Mutating a minibinder against the flagellar protein FliJ

The surface this binder covers on FliJ, from an unclassified Candidatus Epulonipiscium, is a hydrophobic strip along one helix, edged with charged side chains, together with the neighbouring N-terminal loop and the start of the first helix. All structures and binding effects described here come from computation, not experiment.

The target sequence is: MKFRLESILTLKKNVEQMRKKELADAYAQKNFLVNKEVNLQRKDNELSQQLVQELSGAVNPSAITQVNHYKKQIVKDLEKVHLAVAQAEKNIVKKQENLVDAMKDRKILENLKEIHREQVQYEMLQEEQKLIDEIVGYRYIKSSEEEGNS

The starting minibinder, 69 residues long, is: MSKKEMKKQIRKLMREIFEEVAKNMSGKEGEDLIRELIDALILLSKYSGVDLKEEIREARKMLKKLESQ

Here is the predicted structure of the unmutated complex.
Amino acid sequence: MKFRLESILTLKKNVEQMRKKELADAYAQKNFLVNKEVNLQRKDNELSQQLVQELSGAVNPSAITQVNHYKKQIVKDLEKVHLAVAQAEKNIVKKQENLVDAMKDRKILENLKEIHREQVQYEMLQEEQKLIDEIVGYRYIKSSEEEGNS
Amino acid sequence: MSKKEMKKQIRKLMREIFEEVAKNMSGKEGEDLIRELIDALILLSKYSGVDLKEEIREARKMLKKLESQ
């Protein structure tokens, strides 16, 4: 007897795999943003060194203005990336929760499938025993008839 | 998974199953599936010790609804 919930179990296995991919994608997005943050911080450090050099000799006002303008732009970009990293971390937590939920659904259906399999096996063993009992009973009756006639 | 968590998850899963049956299955196919679900919940309750009386009642109500269609 087939497990009629098999199609639903297959659906839930597929949902679980999709949640795993979504979680992996969420980690990849966070890693991308963290790398962007590191690169922006490196550029800001380089500009800070350039500014010290521009201030330590004959001062060029145009060069200082351009460095400060670029540093202000990088600071704004760093603020945006920092917020994006925080959002990516929250998204990872959500994708983890979605995966755990899908795993629970799949595990419940796996339990139901095992219960069904055990019930089917029990019923098959019961039918086999009935057949054996019929054979043994027939042989006993046949043997008794032959002795009584002998 | 605790008995309370299993019961809550089973209720959630049952709502999804009922929606799937109502939207996408013929009456006889849906009835047979719900009958199998009822039998499985009864045995699961016995094996796990989780009280599923309400869940079984809801599944029987769904079965009667399908049988009346």

The binder's first helix presents Gln9 and Lys12 to target Asp101 and Asp105, and lays Ile10 and Leu13 on the hydrophobic strip. Its second helix runs from target Arg4 and Leu5 across to Leu112 and Ile115. Every mutation below is in the binder and is made on the running best, initially this starting design.

The first mutant, I17M/L37V, scores far below the start. Met17 rests on target Ile8 just as Ile17 does, and Val37 packs on target Leu5, which Leu37 only grazes. Elsewhere, binder Glu36 loses its hydrogen bond to target His116, but these small changes hardly explain so large a drop.

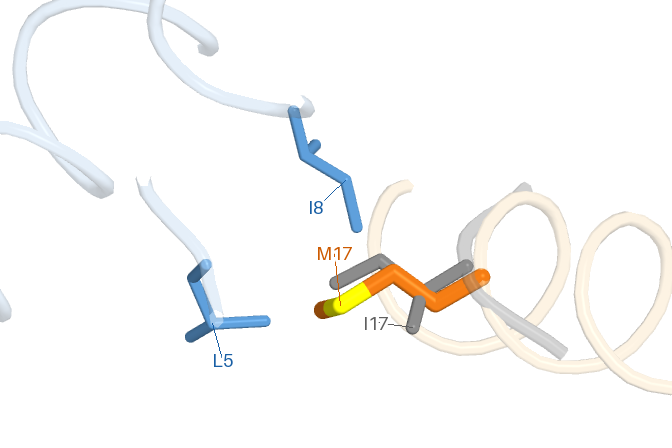
I17M beside target Leu5 and Ile8, with the old side chain in gray, the new one in orange and target residues in blue. Each close-up shows one of several predicted models, with close polar atoms joined by dashes; a bond that most other predictions lack is treated as absent in the text.

I10F/L44A is expected to be a much weaker binder. Phe10 keeps the contact with target Ile108 and adds Leu112, but Ala44 is too short to reproduce the leucine's packing on Leu112 and Ile115. Binder Gln9 and Lys12 also lose their bonds to target Asp101. A thinner hydrophobic contact and a disturbed first helix may both contribute.

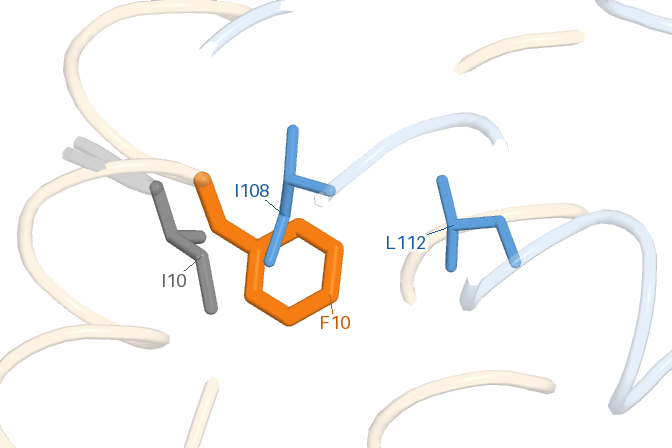
I10F with target Ile108 and Leu112.

K12Y/L33V is far inferior by the score, and the binder can no longer be placed reliably. In the running best, binder Lys12 forms salt bridges with target Asp101 and Asp105, while Leu33 sits on target Leu5. Tyrosine lacks the charge and valine has less reach, so either could be responsible.

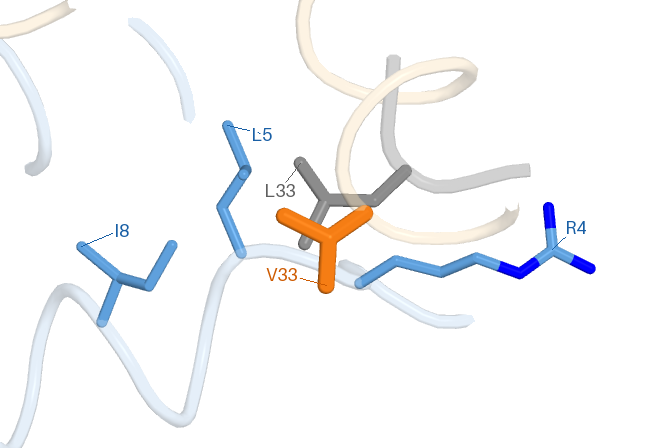
L33V with target Arg4, Leu5 and Ile8.

D32N/E36F is predicted to destabilize the complex severely, leaving no trustworthy binding mode. Both original acids lie against target Arg4, and Glu36 hydrogen-bonds to that residue's backbone and to His116. Removing negative charge beside an arginine is a plausible cause.

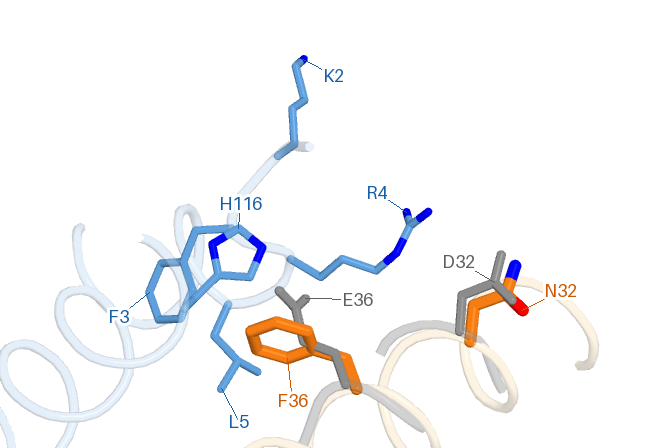
E36F and D32N near target Phe3, Arg4 and His116.

E36M/L43G scores below the running best. Met36 packs against target Phe3, Arg4, Leu5 and His116 but makes none of the glutamate's hydrogen bonds. Gly43, in the same helix, gives up most of the leucine's contact with target Ile115. The extra packing by methionine apparently fails to cover these losses.

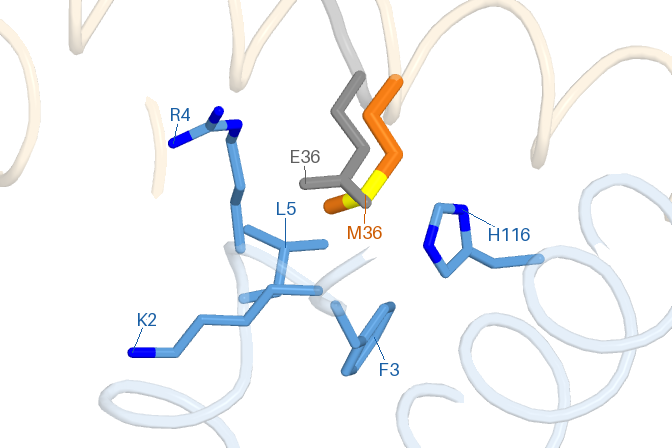
E36M among target Phe3, Arg4, Leu5 and His116.

With M6I/E16D, the design is expected to be a weaker binder. Position 6 only brushes target Ile108 with either side chain. Asp16 retains the salt bridge to target Lys12 and, like the glutamate, sits near the similarly charged Asp105. Binder Leu13 slips off Asp105, but the contacts offer no clear explanation.

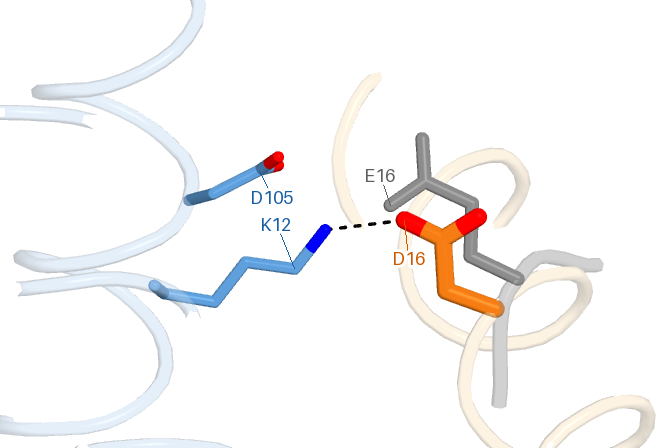
E16D with target Lys12 and Asp105.

E16L/D32E falls far below the running best in score, and its position on the target is uncertain. Leucine would relieve the repulsion from target Asp105 but cannot pair with target Lys12. That pairing may matter more, although the longer acid at position 32, by target Arg4, could also be at fault.

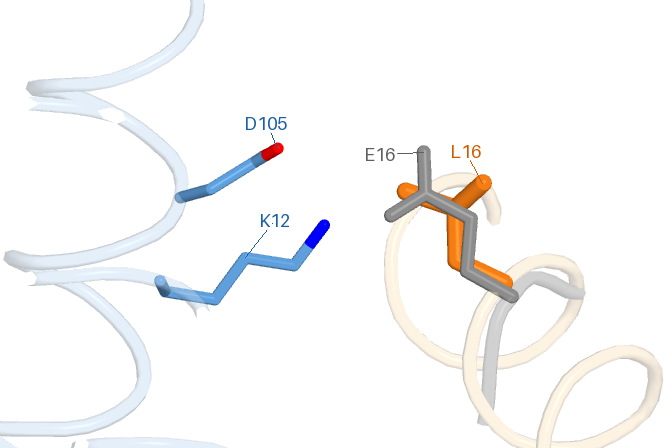
E16L with target Lys12 and Asp105.

Q9R/Y47K is predicted to stabilize the complex and becomes the running best. Where Gln9 offers hydrogen bonds to target Asp101 and Asp105, Arg9 forms salt bridges with both and bonds to the Asp101 backbone, despite lying near the positive Lys104. At the end of the second helix, Lys47 trades the tyrosine's packing on target Ile115 for a salt bridge with Glu118. Binder Met1 also gains a contact with target Ile108, while Leu13 loses one. Matching the target's acids probably helps, though the credit cannot be divided between the mutations.

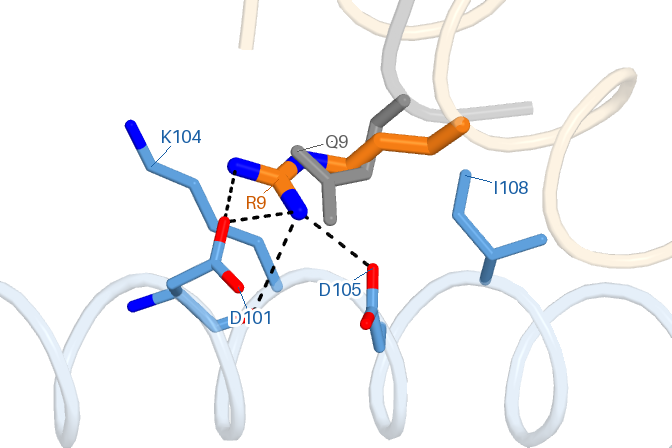
Q9R with target Asp101, Lys104, Asp105 and Ile108.

M1V/K47N is inferior by the score. Binder Met1 lies on target Lys104 and Ile108, and Lys47 reaches Glu118, whereas neither shorter replacement keeps a steady contact. Binder Leu43 picks up target Gln119, seemingly too little to offset the losses at the two ends of the interface.

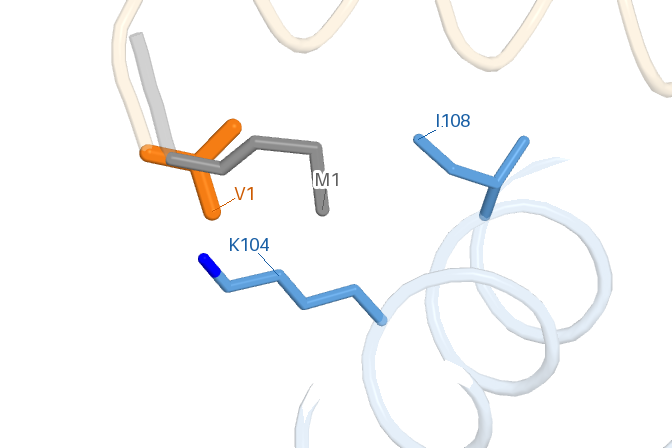
M1V with target Lys104 and Ile108.

L13A/I17L is expected to be a far weaker binder, with no dependable docked structure. In the running best, Leu13 covers target Leu109, and Ile17 covers Leu5 and Ile8. Alanine likely leaves a gap in this hydrophobic patch, and leucine's different branching may fit it less well.

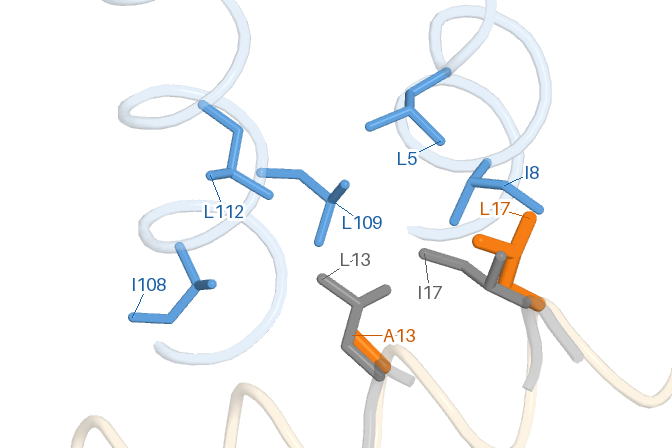
I17L and L13A with target Leu5, Ile8, Ile108, Leu109 and Leu112.

A40I/L43G is superior by the score and takes over as the running best, retaining Q9R/Y47K. Ala40 scarcely reaches target Leu112 and Ile115, but Ile40 packs on both and on Phe3 and His116 as well. Gly43 largely leaves Ile115, while binder Asp39 gains a backbone hydrogen bond with target Gln119. Since L43G also appears in a lower-scoring mutant, filling the space at position 40 is the likelier source of the gain, but neither mutation is tested alone.

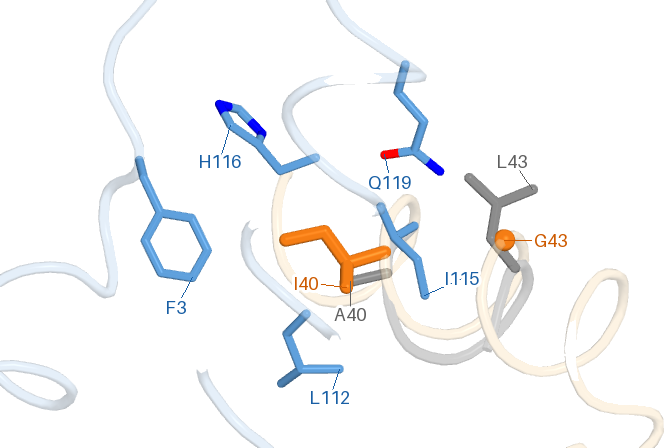
A40I and L43G with target Phe3, Leu112, Ile115, His116 and Gln119.

E36D/K53R scores about level with the running best, which stays in place. Glu36 by now has a salt bridge with target Arg4. Asp36 preserves it while losing the backbone hydrogen bond and the His116 contact, suggesting that charge matters more here than reach. Position 53, in the third helix, has no steady target contact either way.

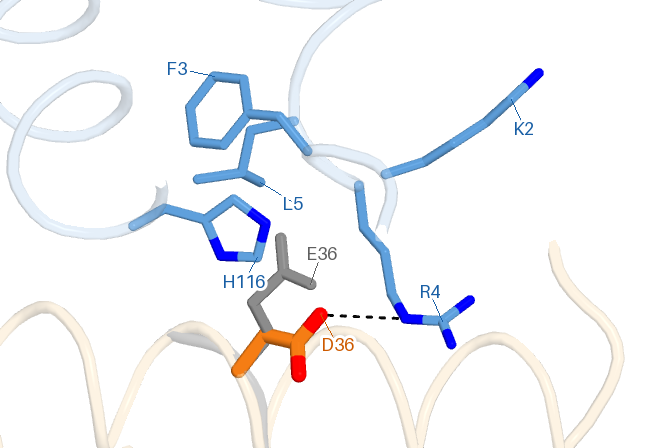
E36D near target Phe3, Arg4 and His116.

E36P/L44A is predicted to destabilize the complex. Pro36 loses the interactions with target Arg4 and His116 and touches target Met1 instead, and proline may also distort the helix. Ala44 barely reaches target Ile115. Binder Asp32 comes away from Arg4 and Ile40 from Phe3 and Ile115, so the second helix seems to loosen overall.

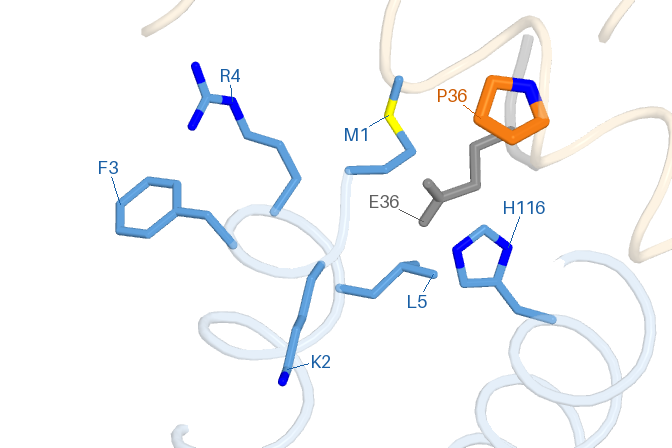
E36P with target Met1, Phe3, Arg4 and His116.

For D39R/L44Y, the score is essentially unchanged. Tyr44 extends the leucine's Ile115 contact to target Asn111 and Leu112. Arg39 keeps the backbone hydrogen bond with Gln119 but brings positive charge near target Arg4. The effects might cancel, or both might be small.

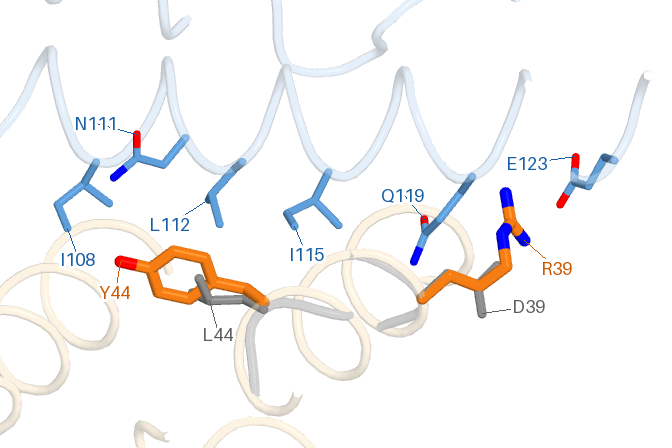
L44Y and D39R with target Asn111, Leu112, Ile115 and Gln119.

L37F/D39R is expected to bind about as well as the running best. Phe37 only skims target Leu5 and Leu112, and binder Ile10 gains contact with Leu112. This time Arg39 forms a salt bridge with target Glu123, again keeping the Gln119 bond. A salt bridge at the rim may be worth little because water competes for both charges.

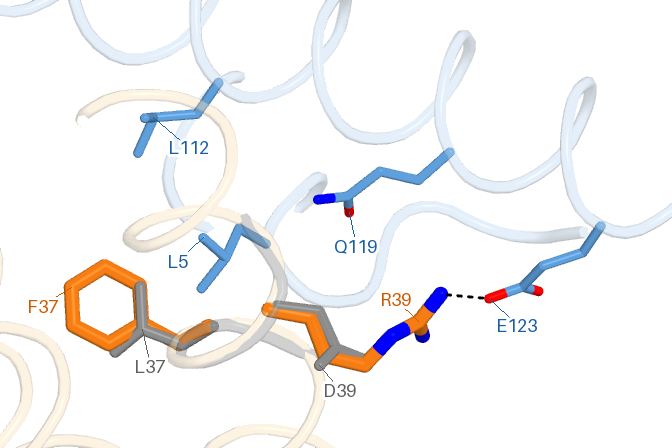
D39R and L37F with target Leu5, Leu112, Gln119 and Glu123.

L33N/E36Y scores far below the running best. Polar Asn33 abandons the leucine's packing on target Leu5 and hardly meets Arg4. Tyr36 packs on Phe3, Arg4 and His116 and hydrogen-bonds to the histidine, but cannot form the salt bridge. Binder Asp32 again loses Arg4, and Ile40 loses Phe3 and Ile115, pointing to a poorer fit around the target's N-terminal loop.

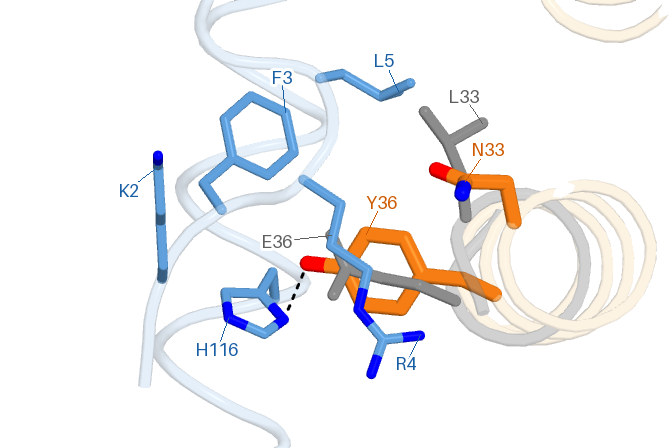
E36Y and L33N with target Phe3, Arg4, Leu5 and His116.

L33M/L44Y is neither superior nor inferior by the score to any real degree, so it is not kept. Met33 reproduces the leucine's packing on target Arg4 and Leu5, and Tyr44 covers Leu112 as well as Ile115. Both sites appear to accept another large, mostly nonpolar side chain.

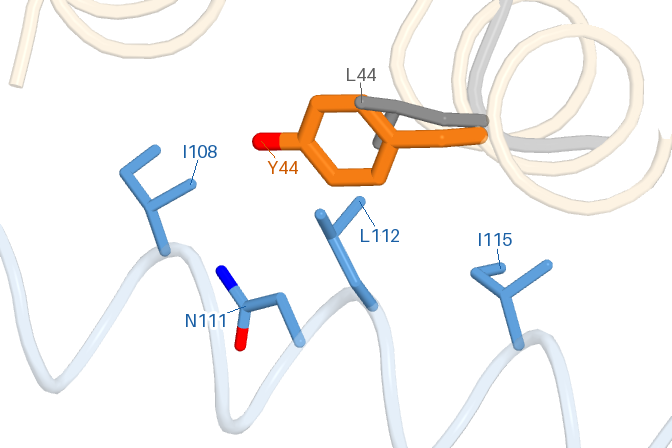
L44Y with target Ile108, Asn111, Leu112 and Ile115.

L13R/E36L is predicted to destabilize the complex greatly, and no reliable placement emerges. It puts a charge where Leu13 meets the hydrophobic target Leu109 and removes the acid that pairs with target Arg4. Either mismatch could account for the result.

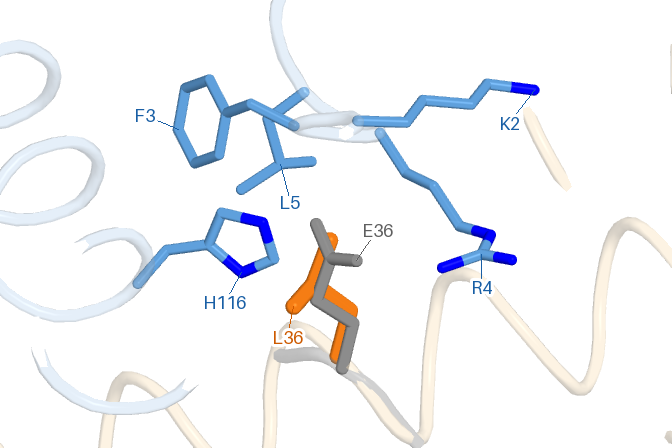
E36L, laid onto the earlier design's pose, near target Phe3, Arg4 and His116.

The best design overall is Q9R/A40I/L43G/Y47K, which scores far above the start and has a confidently predicted interface. Its sequence is: MSKKEMKKRIRKLMREIFEEVAKNMSGKEGEDLIRELIDILIGLSKKSGVDLKEEIREARKMLKKLESQ

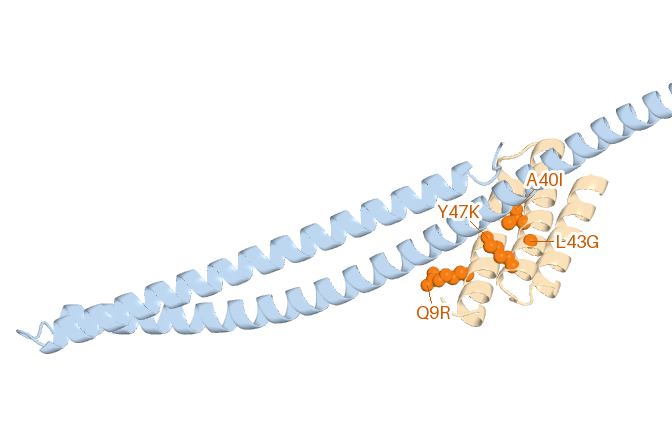
The final complex, with the target in pale blue, the binder in pale orange and side chains that differ from the start as orange spheres.

For this target, the predictions favor a hydrophobic centre flanked by matched charges, with the caveat that every mutant changes two positions at once. The centre uses binder Leu13 on target Leu109, Ile17 on Leu5, leucine or methionine at 33 on Arg4 and Leu5, Ile40 among Phe3, Leu112, Ile115 and His116, and leucine or tyrosine at 44 on Ile115. Around it, they favor binder Arg9 and Lys12 facing the target's Asp101/Asp105 patch, Lys47 facing Glu118, Glu16 facing target Lys12, and glutamate or aspartate at 36 facing Arg4. Binder positions 39 and 53 appear to tolerate arginine, and glycine is accommodated at 43 alongside Ile40. The predictions argue against shrinking the side chains at 13, 33 or 44, putting polar groups at 13 or 33, and removing the acid at 36, since every mutant lacking it scores lower, even when the replacement packs more widely.